Researcher: The target is the bacterial glutaredoxin-like protein NrdH.

Target sequence: MTAINIKSARVVIYTTLRCPHCQHLKRWLKRNKVPFLDFNVGKPGKMQKQFFEIGGQTVPLIVIGSNKFVGFNPNQLKKVLQREGLL

Starting minibinder: DLPETTALIEPLPHKKIPKLYRVTLFVDGEEFATVYLDYRKRRAFLVLNDKKPYELKEDKNGEFYFPYDIDNANALFIASALKEVMEYLDKKDQ

In silico complex, binder last:
């Protein structure tokens, strides 16, 4: 039994289940083949606590490196991802 | 800034599959996903609770992918993590 560290996704999103903008964001990221981690923050738990600790208020919240973006803006997201070499 | 991500690689005994592994992915110390890996045949299966396993395919560059639209938001990350696990196992098999 062996544990290894693996690279984290460079895109982290915080979402809830009944969130149209979150669904559009996920669909867009999948279409563009951008790996991401999706943290559901609709229930109490570690991910919701983390969301509030980083200043989260509304979903979706997108974290790329040190940058945070509220809401889904595909033009802005594309520019940031291209600058970071993720597109 | 990034979540801590780890893979626990557990060898499983099996009569027909000599190098069968259970790969458990953890994100910030919480169990995130489970993948069963037939290392010799390079076949991998994502197991979601109460659902049929999803088989990942390996392309010619050694990249794993889901050959169909999977209803799991983290599928691309899981495929990327599996590639790193395979690279680890390939080095160990040397």
């Amino acid at each position: 039994m062996t544990a290894i560290n693996i690279k984290s996704a460079r895109v982290v999103i915080y979402t809830t289940l009944r969130c149209p903008h979150c669904q559009h964001l996920k669909r867009w990221l999948k279409r563009n083949k951008v790996p991401f981690l999706d943290f559901n923050v609709g229930k109490p738990g570690k991910m919701q606590k983390q969301f509030f600790e980083i200043g989260g208020q509304t979903v979706p919240l997108i974290v790329i490196g040190s940058n945070k973006f509220v809401g889904f803006n595909p033009n802005q997201l594309k520019k940031v991802l291209q600058r970071e070499g993720l597109l | 800034d990034l979540p801590e991500t780890t893979a626990l690689i557990e060898p499983l005994p099996h009569k027909k599959i000599p190098k069968l592994y259970r790969v458990t992915l953890f994100v910030d110390g919480e169990e995130f996903a489970t993948v069963y890996l037939d290392y010799r045949k390079r076949r991998a299966f994502l197991v979601l609770n109460d659902k049929k396993p999803y088989e990942l395919k390996e392309d010619k560059n050694g990249e794993f992918y889901f050959p169909y639209d999977i209803d799991n938001a983290n599928a691309l990350f899981i495929a990327s993590a599996l590639k790193e696990v395979m690279e680890y196992l390939d080095k160990k098999d040397q």

Modeller: The structures and the changes in binding are all predictions; none is a measurement.

Researcher: The first mutant is V27I+E30W. Binder Val27 rests against target Leu37 and Phe39, and Glu30 against target Lys46. How does it compare?

Modeller: It ranks worse, so the starting design remains the template, our running best. Both new side chains keep those partners, but binder Pro3 loses target Ser8 and Val12. Extra bulk may displace the binder's N-terminus, and tryptophan gives up a charge suited to lysine.

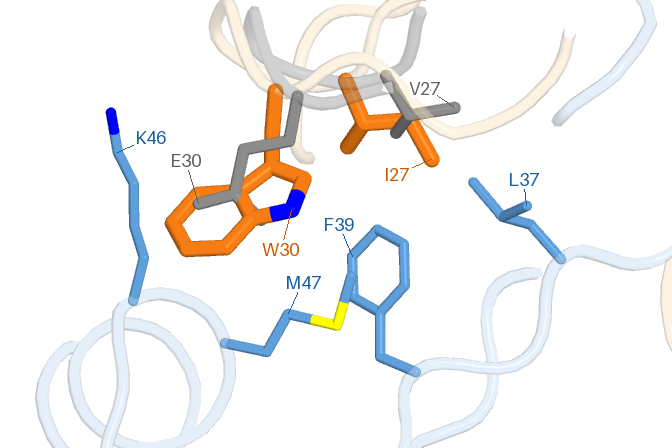
V27I+E30W beside target Leu37, Phe39 and Lys46, with old side chains gray, new ones orange and target residues blue. Each close-up shows one of several predicted models, with close polar atoms joined by dashes; the text follows the consensus of the predictions, so the two can differ.

Researcher: And T6A+A7I? In the binder's first strand, Thr6 touches target Asn5, and Ala7 pairs backbone to backbone with target Ile4.

Modeller: This ranks far worse, with no reliable placement on the target. Isoleucine might crowd the paired strands, but either substitution could be responsible.

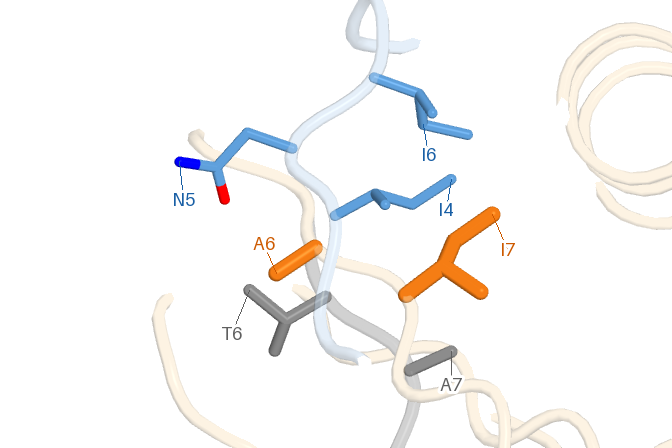
T6A+A7I near target Ile4, Asn5 and Ile6.

Researcher: What about L76Y? Leu76, on the binder's helix, lies against target Lys30, Lys33 and Pro35.

Modeller: The mutant is predicted to bind worse, and its position is uncertain. Leucine plausibly fits against the proline and the lysines' hydrocarbon stems in a way a rigid aromatic ring cannot.

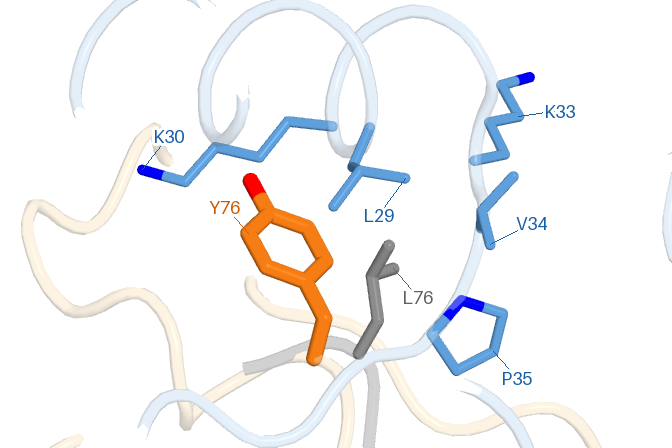
L76Y near target Lys30, Lys33 and Pro35.

Researcher: In T5E+D69S, binder Thr5 hydrogen-bonds to the backbone of target Ile6 and Ser8 and touches both. Asp69 has no lasting target contact.

Modeller: The pair is predicted to destabilize the complex greatly, leaving no dependable arrangement. A charge may be unwelcome so near the target's hydrophobic residues, although D69S could contribute.

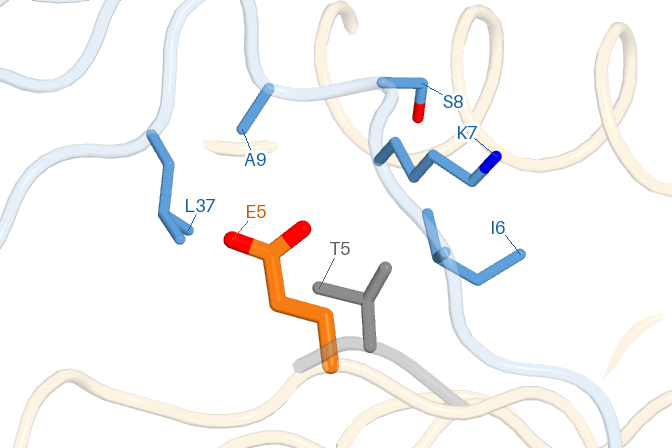
T5E near target Ile6, Ser8, Ala9 and Leu37.

Researcher: How does A73S fare? Ala73, in a binder loop, touches target Lys26, Phe36 and Asp38.

Modeller: It ranks better and becomes the template. Serine keeps those neighbours and adds a hydrogen bond to Asp38. A small hydroxyl probably satisfies that carboxylate without needing much room.

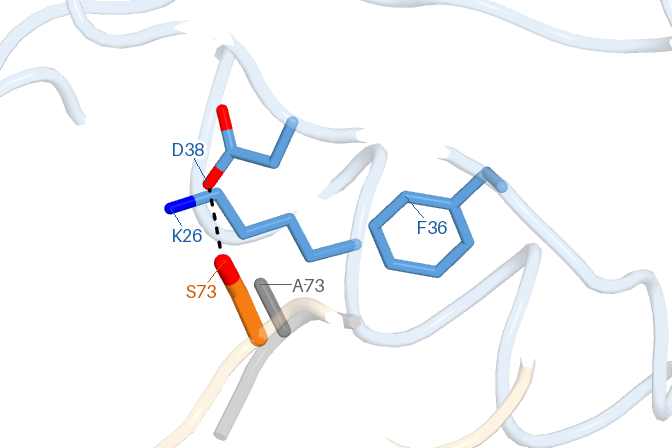
A73S among target Lys26, Phe36 and Asp38.

Researcher: Next is E30D+F77Q. Binder Glu30 forms a salt bridge with target Lys46, and Phe77 sits against target Ile6, Ala9 and Leu37.

Modeller: Predicted binding is far worse. Asp30 preserves the salt bridge, whereas Gln77 loses Ile6. That suggests the larger cost is putting a polar amide on a hydrophobic patch, though neither substitution appears alone.

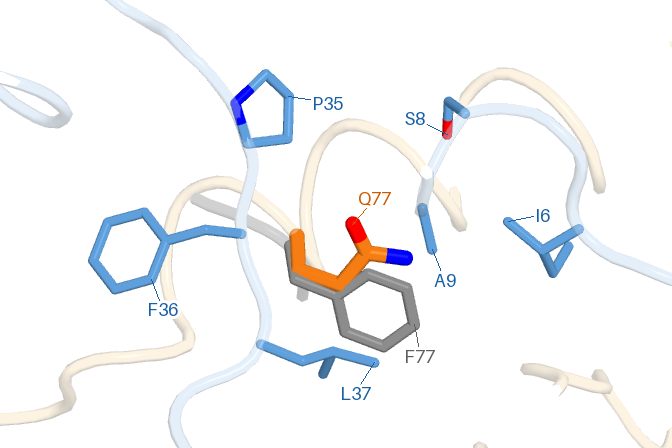
F77Q near target Ile6, Ala9 and Leu37.

Researcher: What does A81V do? Ala81, in the binder's helix, touches target Ile6.

Modeller: It ranks worse. Valine still meets Ile6, but binder Thr5 loses a hydrogen bond to that residue's backbone. The branched side chain may nudge the target strand, and valine also suits helices less well.

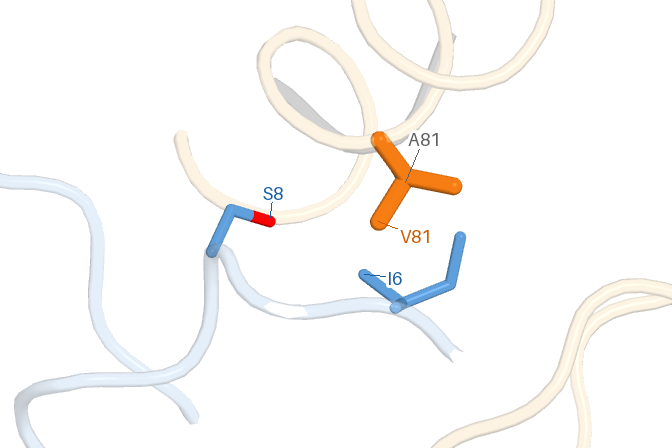
A81V beside target Ile6 and Ser8.

Researcher: Take A7E+L76V. Binder Ala7 pairs with target Ile4 and touches Ile6, while Leu76 meets target Lys30, Lys33 and Pro35.

Modeller: The mutant ranks far worse, and no trustworthy complex emerges. Glutamate brings charge beside the isoleucines, and valine has less reach than leucine. Either could be the cause.

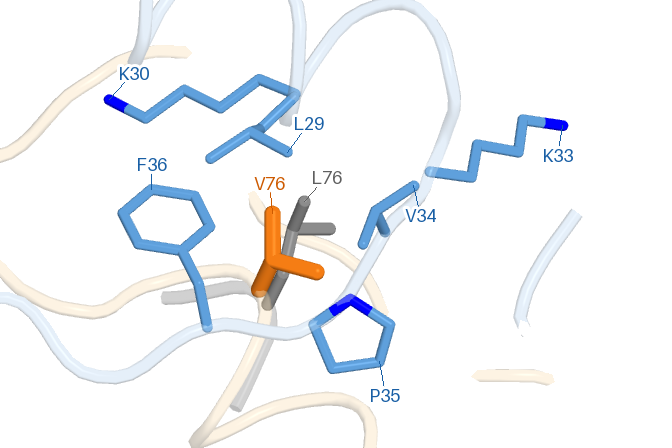
L76V near target Lys30, Lys33 and Pro35.

Researcher: And L8Q? Binder Leu8 contacts target Met1 and Ala3.

Modeller: It ranks about the same, so the template stays. Gln8 keeps Met1 and lets go of Ala3, suggesting that leucine's packing here contributes little.

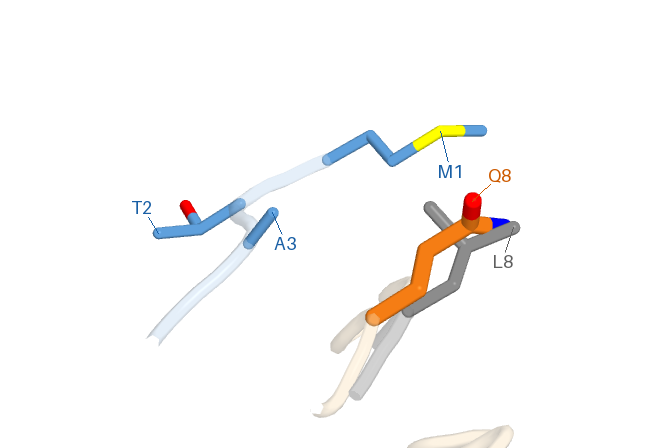
L8Q alongside target Met1, Thr2 and Ala3.

Researcher: Now T5V+P11F. Binder Thr5 pairs with target Ile6 and makes a further hydrogen bond to its backbone. Pro11 only grazes target Met1.

Modeller: Predicted binding is essentially unchanged, and neither substitution is kept. Val5 preserves the pairing and trades the hydroxyl's bond for contact with target Ile6 and Ala9. Phe11 finds no consistent partner. The hydroxyl therefore seems dispensable.

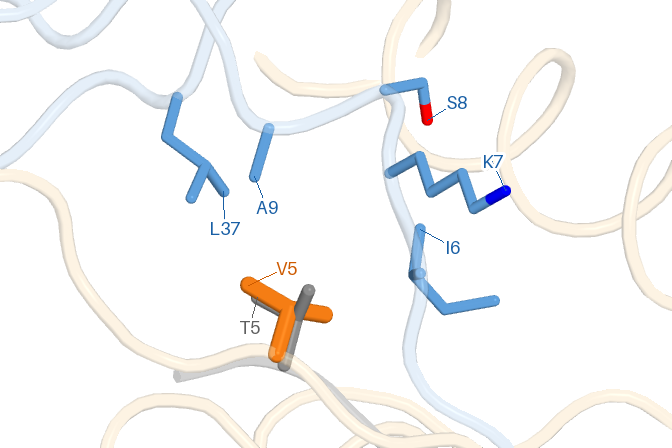
T5V near target Ile6 and Ala9.

Researcher: What about T5Y+N74M? Binder Thr5 has those bonds to target Ile6, and Asn74 hydrogen-bonds to the backbone of target Asp38.

Modeller: A large destabilization is predicted, with no settled binding position. Tyrosine may be too big for a site that accepts threonine and valine, and methionine cannot reproduce asparagine's hydrogen bond.

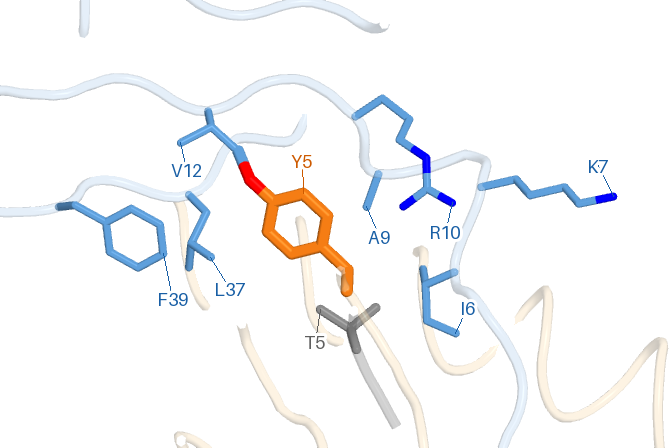
T5Y near target Ile6, Ala9, Val12 and Leu37.

Researcher: In L2M+S80A, binder Leu2 touches target Arg10, and Ser80 touches target Pro35. What happens?

Modeller: This is predicted to bind better, and both substitutions enter the template. Met2 retains Arg10 and extends to target Val11, Val12, Val63, Ile64 and Gly65, while Ala80 stays against Pro35. Flexible methionine seems to reach a largely hydrophobic patch, but alanine, which favors helices, may share the credit.

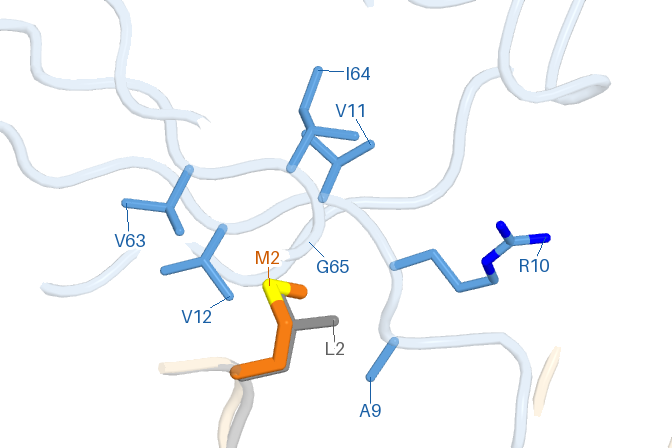
L2M near target Arg10, Val11, Val12, Val63, Ile64 and Gly65.

Researcher: How about N74R+E84D? Binder Asn74 bonds to the backbone of target Asp38. Glu84 touches target Ile6 and Lys7, and hydrogen-bonds to the Lys7 and Ser8 backbone and the Ser8 side chain.

Modeller: It ranks worse. Arg74 holds no stable contact, and the shorter Asp84 keeps the hydrogen bonds but loses Ile6. Either loss might account for the result.

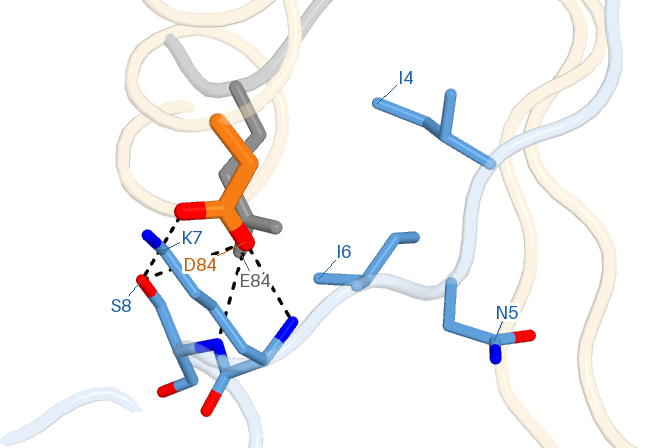
E84D beside target Ile6, Lys7 and Ser8.

Researcher: Then M2L+Y88L. Binder Met2 covers the patch from target Arg10 to Val12 and Val63 to Gly65, and Tyr88 lies against target Thr2 and Ile4.

Modeller: The pair is predicted to destabilize the complex. Leu2 loses Val11, Val63 and Ile64, and Leu88 loses Thr2. This fits the idea that methionine's reach helps, although both positions give up packing.

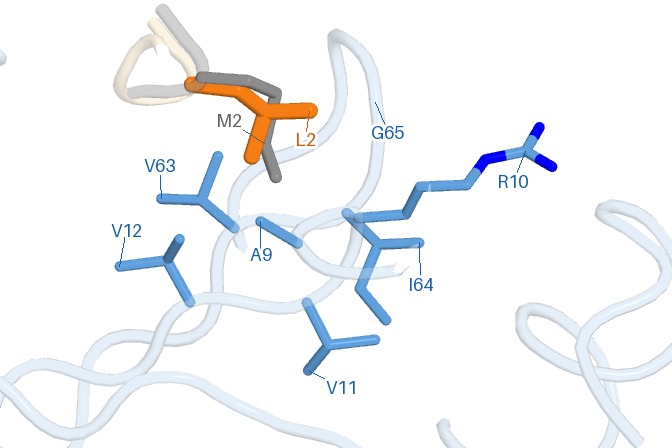
M2L near target Arg10, Val11, Val12, Val63, Ile64 and Gly65.

Researcher: What of I9S+F77Y? Binder Ile9 pairs with target Thr2 and touches Ile4. Phe77 contacts target Ile6, Ser8, Ala9 and Leu37.

Modeller: It ranks far worse, and the binder cannot be placed with confidence. Serine removes hydrophobic bulk from the strand, while tyrosine may bury a hydroxyl without a partner. Their effects cannot be separated.

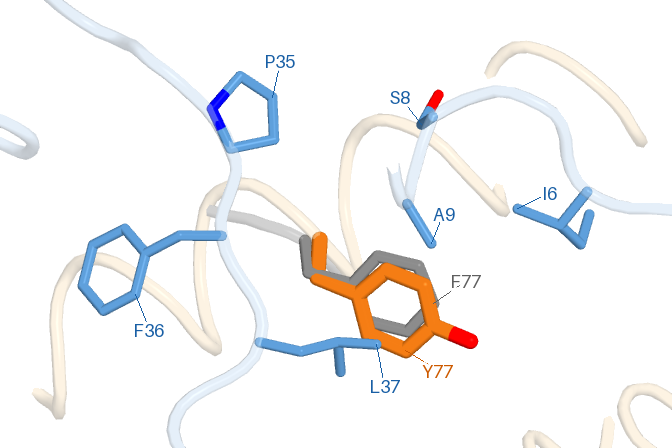
F77Y laid onto the template's pose, near target Ile6, Ser8, Ala9 and Leu37.

Researcher: And S73E? Binder Ser73 touches target Lys26, Phe36 and Asp38, with a hydrogen bond to the last.

Modeller: The prediction is worse binding. Glu73 forms salt bridges with target Lys26 and Lys30, but brings its negative charge close to Asp38. That repulsion, with the lost hydrogen bond and packing, probably outweighs the bridges.

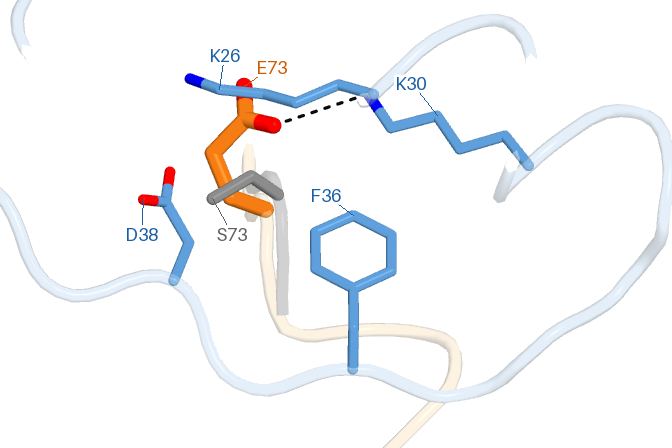
S73E among target Lys26, Lys30, Phe36 and Asp38.

Researcher: In T6I+N74Y, binder Thr6 just brushes target Ile4, Asn5 and Ile6, and Asn74 bonds to the backbone of target Asp38.

Modeller: This ranks far worse. Ile6 of the binder meets target Asn5, and Tyr74 still bonds to Asp38 while adding target Leu37. Binder Thr5 and Phe77 lose some contacts, but these shifts hardly explain so large a drop.

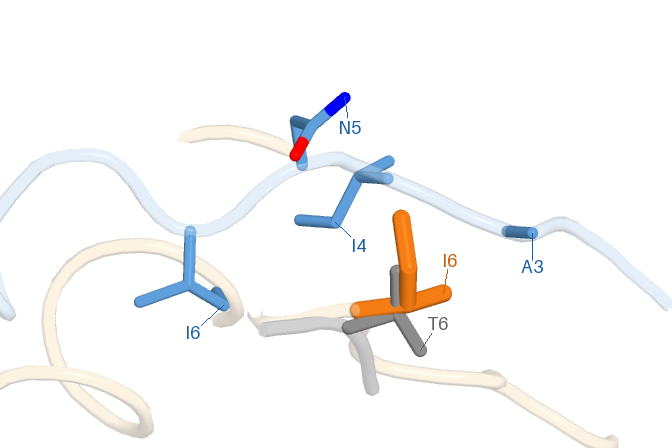
T6I alongside target Ile4, Asn5 and Ile6.

Researcher: What about T5A+L48E? Binder Thr5 pairs with target Ile6, also bonds to its backbone through the hydroxyl, and touches target Ala9. Leu48, in a loop, makes no regular target contact.

Modeller: The mutant is predicted to stabilize the complex and becomes the template. Ala5 keeps the pairing and nestles against Ile6, perhaps because a small side chain lets the strands settle together. Glu48 remains without a target partner, but an indirect contribution is possible.

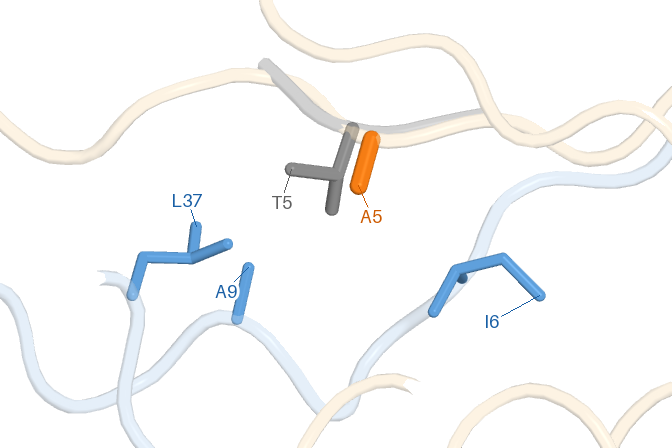
T5A near target Ile6, Ala9 and Leu37.

Researcher: Which design is best overall?

Modeller: That one, carrying L2M+T5A+L48E+A73S+S80A. It ranks far better than the start, and its interface is predicted with confidence.

Final sequence: DMPEATALIEPLPHKKIPKLYRVTLFVDGEEFATVYLDYRKRRAFLVENDKKPYELKEDKNGEFYFPYDIDNSNALFIAAALKEVMEYLDKKDQ

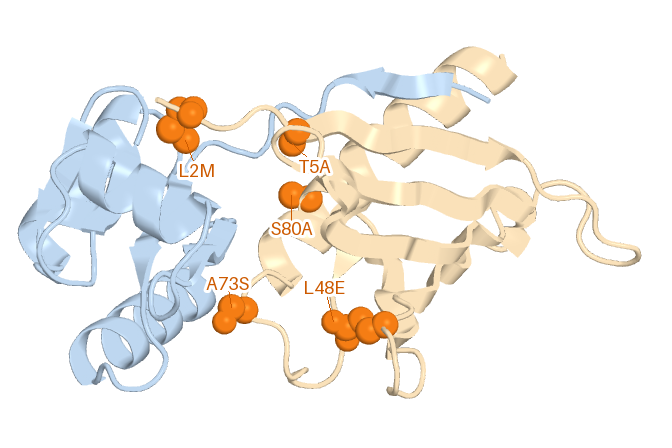
The whole final complex, with the target pale blue, the binder pale orange and side chains that differ from the start as orange spheres.

Researcher: So what does this target want from a binder?

Modeller: The predictions favor a strand that pairs with the target's N-terminal segment, joining binder positions 5, 7 and 9 to target Ile6, Ile4 and Thr2. They favor small, uncharged side chains at 5 and 7 and a hydrophobic one at 9, while 8 tolerates glutamine. Methionine at 2 reaches the patch around target Val11 and Val63.

On the binder's helix, they favor Leu76 and Ala80 against target Pro35, Phe77 against target Ile6 and Leu37, and little bulk at 81. Glu84 bonds to the target's Lys7 and Ser8 loop, and Tyr88 covers target Thr2 and Ile4. Elsewhere, binder Ser73 and Asn74 hydrogen-bond to target Asp38, Val27 rests on target Leu37 and Phe39, and Glu30 pairs with target Lys46.

The clearest things to avoid, each seen alone, are glutamate at 73, tyrosine at 76 and valine at 81. The predictions also weigh against bulk or charge at 5 and 7, polar groups at 77 and larger residues at 74, though that evidence comes from paired substitutions and is less certain.